Mutations in a nanobody designed against a Pontibacter STAS/SEC14 domain-containing protein

The target is a STAS/SEC14 domain-containing protein from Pontibacter: MHLASQHNFQLQTVYEDEYLKVEIDEKQSFIYVEWYKHPSSDKFRQLFQKLAAITIDNKIEYWLSDARAIHYLEFSDQNWLLQTVAPLLKKSTLKKFARVTTKEGLALMDATRIYSGIEQQRDFEVKTKFELFISKEAALDWLYDGDYH

The starting nanobody, numbered sequentially along its chain, is: DVQLVESGGGLVHPGGSLRLSCAASGRTFSILVMGWFRQAPGKDREFVAAILRSDGSTYYADSVQGRFTISRDNDKNSVYLQMNSLKPEDTAVYYCAALARGGLGPLGLLVNYWGRGTQVTVSS

Predicted complex (target, then binder):
């Protein structure tokens, strides 16, 4: 099922390379990132900084990351994200970040270590909510469900 | 909260075997995954193995595939790491880890829990 037909998205592709595709819906303040394959550490960090810039520049509130093609993030990359993400979130309007993963991805605990660390070590309260899903449909439902606001 | 306690570390000769245990206590019903990580001196902590609570699926780092086996005992809320054909490069502190839901309902925040670690030394 096409993403746009489920939630009336008007998606525009704003970046694509061999590793990922980035689409936004400016009206809904939504960014969709589909990962195609796992990059090197250096490329991962470059792409993440590009995604952060797009998110800030377009005042994105809801981020869906389909990361089912991403493998284990090494501890050094996890630590880099922990050090980098809090300043970027302070500059952003991001309310919810949903990552779609696999059962193997869930078992690796890399993303959840990052999320837990952000909650514990930020300089002031970051209000962005982070969650993992094994289904894109469940992630979209959570992003647009007002029951937990 | 979840508390994790590792045991079974020690000194072993290359080619030997060792079995690590990890017992979970506290809000154990909220645990989704249990596993093992390790950290050698001067290196980053790395993934070793994990087992899902829901269906018992297991996952291993490439460096240990075929030599290590993770298993569980749900009645004791415990996981085990059987380490065979040990090599000097397996020398590390081994940490038990768990992923659990930390909040109420199905959308509760996922939280990582870590044990304090147990030393494994493989030396001739």
């Amino acid at each position: 099922m096409h993403l746009a037909s489920q939630h009336n998205f008007q998606l525009q592709t704003v970046y694509e390379d061999e590793y990922l595709k980035v689409e936004i819906d400016e009206k809904q303040s939504f960014i969709y990132v589909e990962w195609y394959k796992h990059p090197s550490s250096d490329k991962f960090r470059q792409l993440f900084q590009k995604l952060a810039a797009i998110t800030i520049d377009n005042k994105i509130e809801y981020w869906l990351s389909d990361a089912r093609a991403i493998h284990y993030l090494e501890f050094s990359d996890q630590n880099w994200l922990l050090q980098t993400v809090a300043p970027l979130l302070k500059k952003s309007t991001l309310k919810k970040f949903a990552r779609v993963t696999t059962k193997e991805g869930l078992a690796l605990m890399d993303a959840t270590r990052i999320y837990s660390g952000i909650e514990q070590q930020r300089d002031f309260e970051v209000k962005t909510k982070f969650e993992l899903f094994i289904s894109k449909e469940a992630a979209l439902d959570w992003l647009y469900d007002g029951d937990y606001h | 909260d979840v508390q994790l306690v590792e045991s079974g570390g020690g000194l072993v000769h290359p080619g030997g075997s060792l079995r690590l245990s990890c017992a979970a206590s506290g809000r154990t019903f909220s645990i989704l995954v249990m596993g093992w990580f390790r950290q050698a001196p001067g290196k980053d902590r790395e993934f070793v193995a994990a087992i899902l609570r829901s269906d018992g699926s297991t996952y291993y780092a490439d460096s240990v595939q075929g030599r290590f086996t993770i298993s569980r005992d749900n009645d004791k809320n415990s996981v085990y790491l059987q380490m065979n054909s040990l090599k000097p490069e397996d020398t590390a502190v081994y940490y038990c880890a768990a992923l659990a839901r930390g909040g109420l309902g199905p959308l509760g925040l996922l939280v990582n829990y870590w044990g304090r670690g147990t030393q494994v030394t493989v030396s001739s």

All structures and binding effects described here come from computation, not measurement.

The first design carries P106->L, L110->I and N112->R in CDR3. Originally, P106 grazes target Y148, L110 rests on target T112 and L132, and N112 hydrogen-bonds to target T112 and the M109 backbone. This variant is predicted to bind far worse than the starting nanobody. No reliable complex emerges, possibly because arginine cannot reproduce asparagine's short-reach hydrogen bonds.

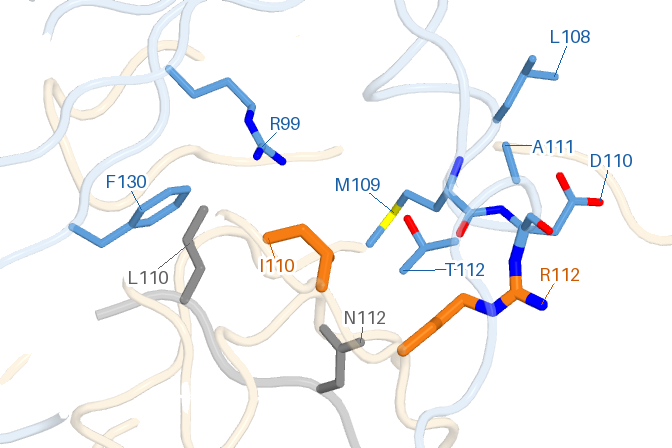
N112->R and L110->I near target M109 and T112, with old side chains gray, new ones orange and target residues blue. These views use one predicted model apiece and draw its polar contacts as dashes; a bond that most other predictions lack is treated as absent in the text.

Y59->E and L109->N replace a CDR2 tyrosine lying against target E104 and A107 and a CDR3 leucine touching target E119. The prediction is impaired binding. E59 retains only target E104, N109 grazes target E131, and binder R101 loses its salt bridge to E131. Placing two carboxylates together may contribute.

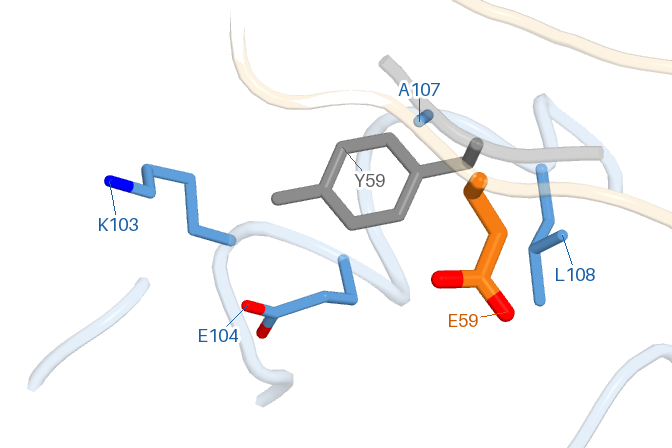
Y59->E beside target E104 and A107.

The next design combines L52->M, D55->Y and L99->F. In CDR2, L52 contacts target K103 and A107 while D55 pairs with that lysine; in CDR3, L99 contacts target L106, M109 and T112. Computationally, it binds much less favorably than the running best. Its placement is uncertain; a lost salt bridge or crowding by phenylalanine could be responsible.

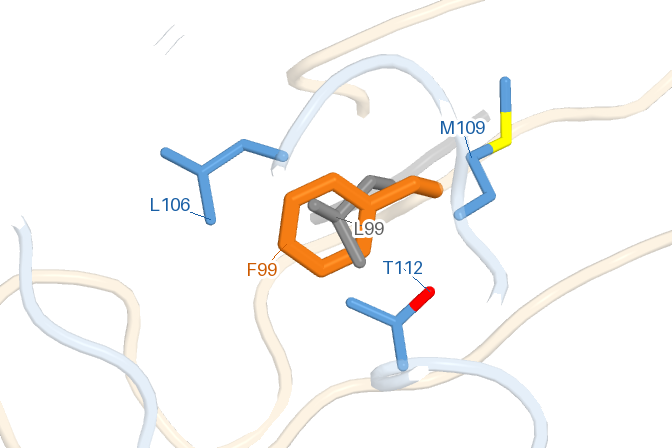
L99->F among target L106, M109 and T112.

R101->Q, G108->S and L110->F alter CDR3, where R101 pairs with target E131, G108 grazes it, and L110 contacts target T112 and L132. Placed in the running best, they shift predicted binding unfavorably. Q101 makes no stable contact and S108 stays marginal. F110 keeps target T112 and adds a backbone hydrogen bond to S116, apparently too little to offset the lost contacts.

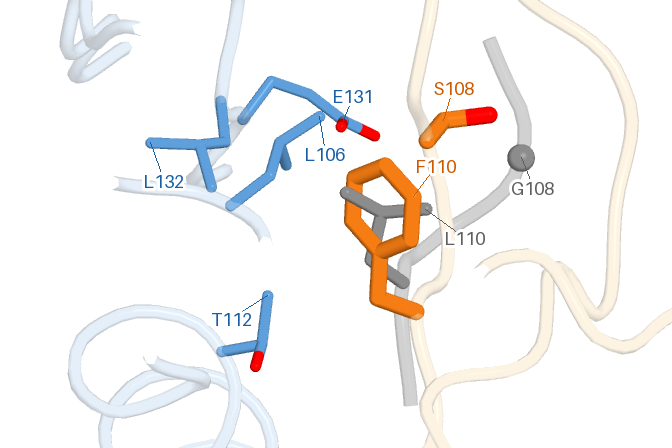
L110->F and G108->S near target T112, E131 and L132.

D55->A, L110->T and N112->L replace, respectively, the salt-bridge partner of target K103, a leucine against target T112 and L132, and the amide bonded to target M109 and T112. The variant loses much of its predicted affinity. No dependable binding mode is found, plausibly because alanine and leucine cannot supply those polar interactions.

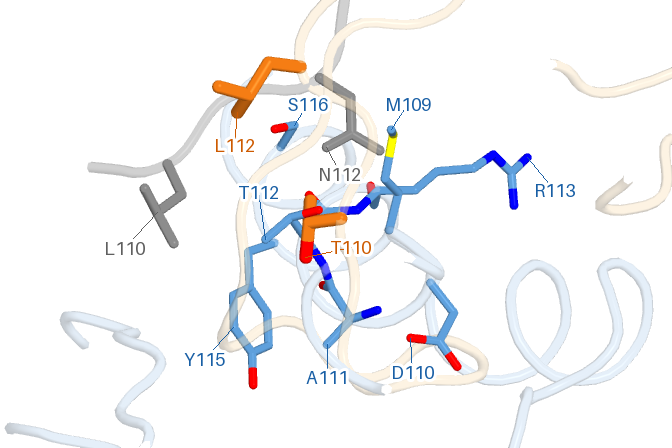
N112->L and L110->T, overlaid on the earlier pose, near target M109, T112 and R113.

V33->I in CDR1 and L99->A in CDR3 change residues that share target L106 and M109; V33 also touches target A107, and L99 target T112. This variant is predicted to bind better and becomes the running best. I33 keeps valine's partners, while A99 retains only target M109. Binder L109 gains target Y115, although binder R101 loses its salt bridge, binder L110 leaves target L132, and binder D44 nears the like-charged target E74. Redistributing hydrophobic bulk may improve the fit, but neither mutation is tested alone.

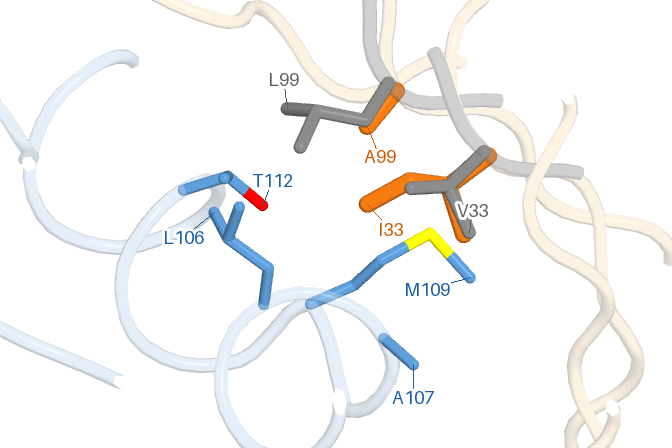
V33->I and L99->A around target L106, A107 and M109.

On this background, Y59->F and G108->P replace residues touching target E104 and, faintly, E131. The model indicates essentially unaltered binding, and neither is kept. F59 lies against target K103, E104 and A107, while P108 has no stable partner. The tyrosine hydroxyl appears dispensable.

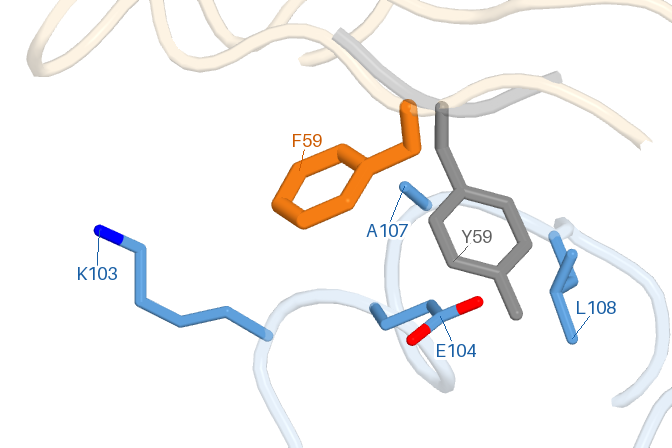
Y59->F beside target K103, E104 and A107.

P106->G, L107->F and L109->I fall in CDR3, where P106 now lacks a lasting contact, L107 touches target F133, and L109 meets target Y115 and E119. Computationally, this design binds comparably to the running best, which stands. F107 and I109 merely brush target E131, suggesting that the two leucines' contacts are not essential.

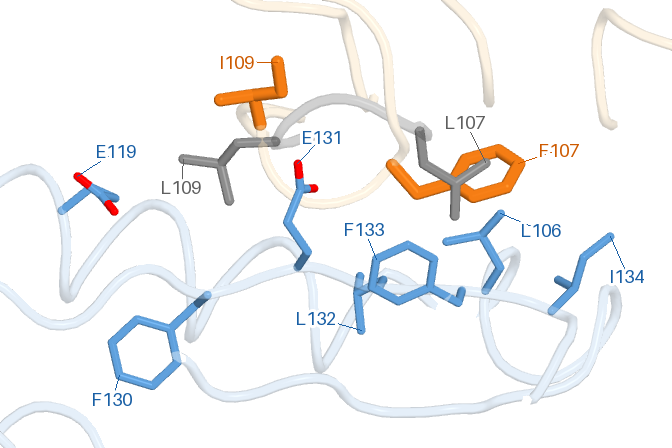
L109->I and L107->F near target E119, E131 and F133.

L104->F and L107->F exchange two CDR3 leucines, the first without a stable partner and the second against target F133. They leave predicted binding about where it was and are not retained. F104 grazes target E119 and F107 contacts target K129, so this stretch seems adaptable.

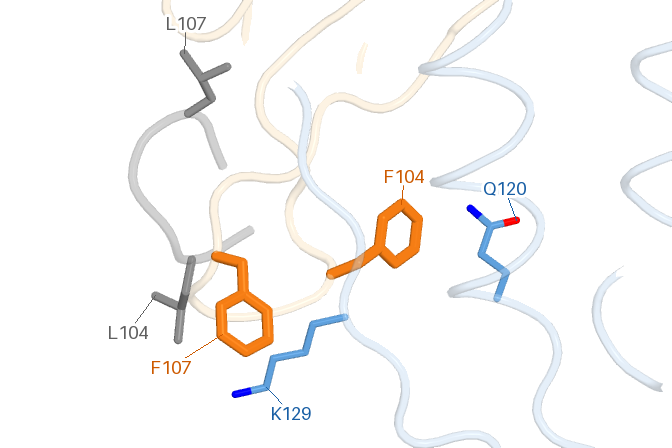
L107->F and L104->F near target Q120 and K129, with the old binder overlaid on the new pose.

Y59->E and L107->I change the residues touching target E104 and F133, respectively. Predicted affinity falls sharply. The binder cannot be placed reliably. Since position 107 tolerates phenylalanine and both E59 designs fare poorly, repulsion from target E104 is a reasonable suspect, though isoleucine may contribute.

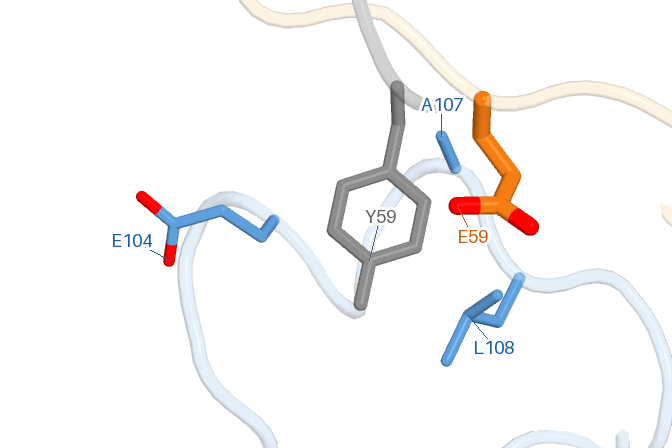
Y59->E near target E104, A107 and L108.

P106->A and L110->I replace a proline with no stable contact and the leucine against target T112. The modelled interface binds far worse. A106 remains unengaged and I110 still touches target T112, while binder L109 loses target Y115. These small contact changes do not explain so large a decline.

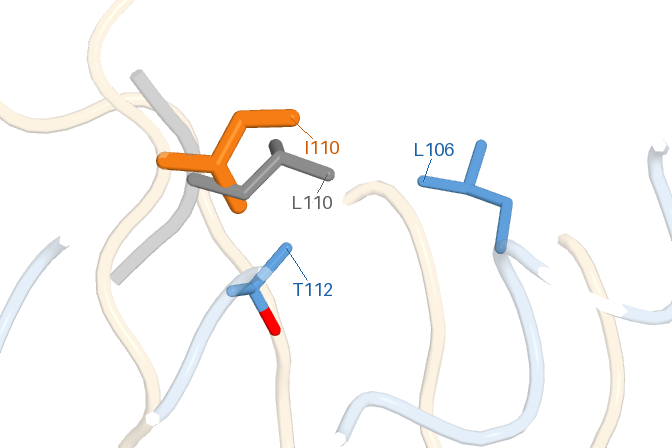
L110->I beside target L106 and T112.

L104->Y and N112->E alter an unengaged leucine and the asparagine that bonds to target M109 and T112 and touches R113. The model reports impaired binding. Y104 reaches target K129 and the binder L109 backbone bonds to target E131, but E112 retains only target R113, and binder V111 leaves target S116. Losing the asparagine's hydrogen bonds probably outweighs the gains.

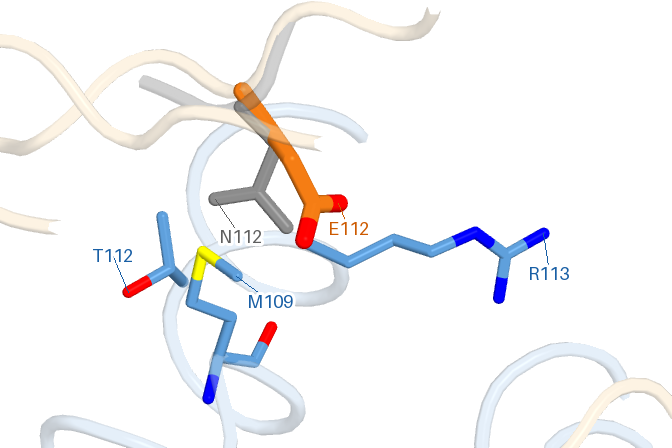
N112->E beside target M109, T112 and R113.

Y59->W and N112->R enlarge the ring against target E104 and the residue bonded to target M109 and T112. Computed binding compares very unfavorably with the running best. No trustworthy arrangement results, consistent with a need for asparagine at 112, although tryptophan's effect is not separated.

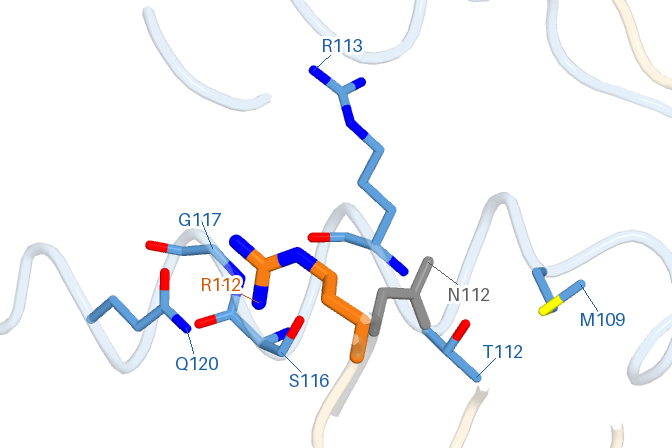
N112->R, overlaid on the earlier pose, near target M109, T112 and R113.

G35->W, Y59->H and G105->M span all three CDRs. G35 grazes target M109, Y59 touches target E104, and G105 has no stable partner. Together they shift predicted binding strongly for the worse. The complex is poorly defined, perhaps because tryptophan lacks room beside target M109.

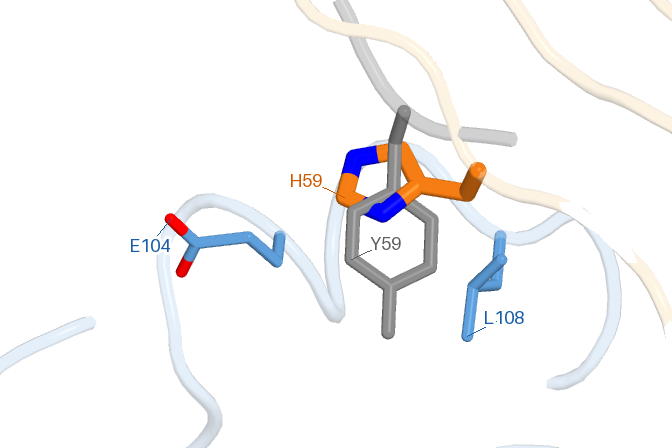
Y59->H near target E104 and L108.

G35->R, A97->P and G105->R replace the same glycines and a CDR3 alanine resting on target M109. This variant is expected to lose substantial affinity. Its contacts cannot be assigned confidently. Arginine at 35 may force bulk and charge against the methionine, and proline may distort the base of CDR3.

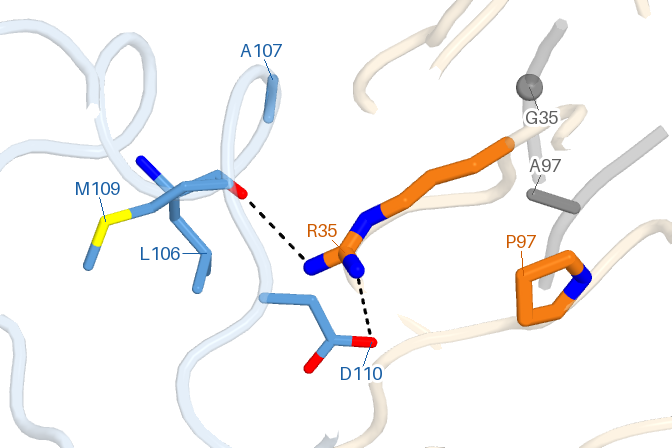
G35->R and A97->P near target M109 and D110.

L52->Y, A98->V and L104->W change the CDR2 leucine against target K103 and A107, a CDR3 alanine grazing target M109, and the unengaged CDR3 leucine. The variant is predicted to bind better and becomes the running best. Y52 keeps both partners and hydrogen-bonds to the target K103 backbone, whereas V98 stays marginal and W104 finds no stable contact. Binder S57 gains a hydrogen bond to target K103 and binder L110 reaches target L106, while binder A97 leaves target M109. The added hydrogen bonds plausibly help, though no mutation is isolated.

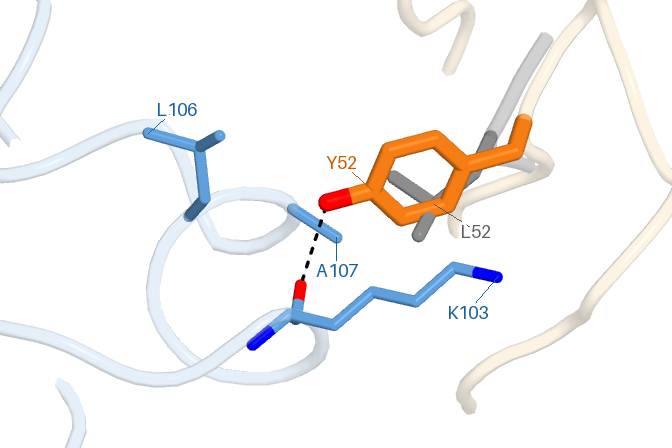
L52->Y beside target K103, L106 and A107.

The best design overall carries V33->I, L52->Y, A98->V, L99->A and L104->W, and is predicted to bind far better than the start: DVQLVESGGGLVHPGGSLRLSCAASGRTFSILIMGWFRQAPGKDREFVAAIYRSDGSTYYADSVQGRFTISRDNDKNSVYLQMNSLKPEDTAVYYCAVAARGGWGPLGLLVNYWGRGTQVTVSS

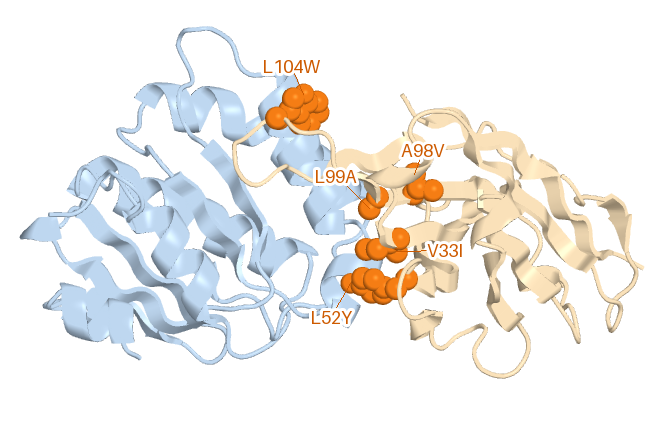
The final complex, with the target pale blue, the binder pale orange and side chains differing from the start as orange spheres.

The predictions favor closely fitted hydrophobic cover for target L106, A107 and M109, supplied by binder I33, A50 and A99. They also favor specific polar partners: binder N112 for target T112 and the M109 backbone, and binder Y52, D55 and S57 for target K103. Binder position 110 fares best as leucine, and 59 as tyrosine or phenylalanine. Framework residues F37, D44, R45, F47 and W114 cover target Y72 and F75, but are never varied.

Binder positions 104 and 106 to 109 accept several substitutions. The predictions disfavor designs that place glutamate at 59, put large residues at 35, or replace D55, L110 or N112, although each of these inferences rests on mutations made in combination.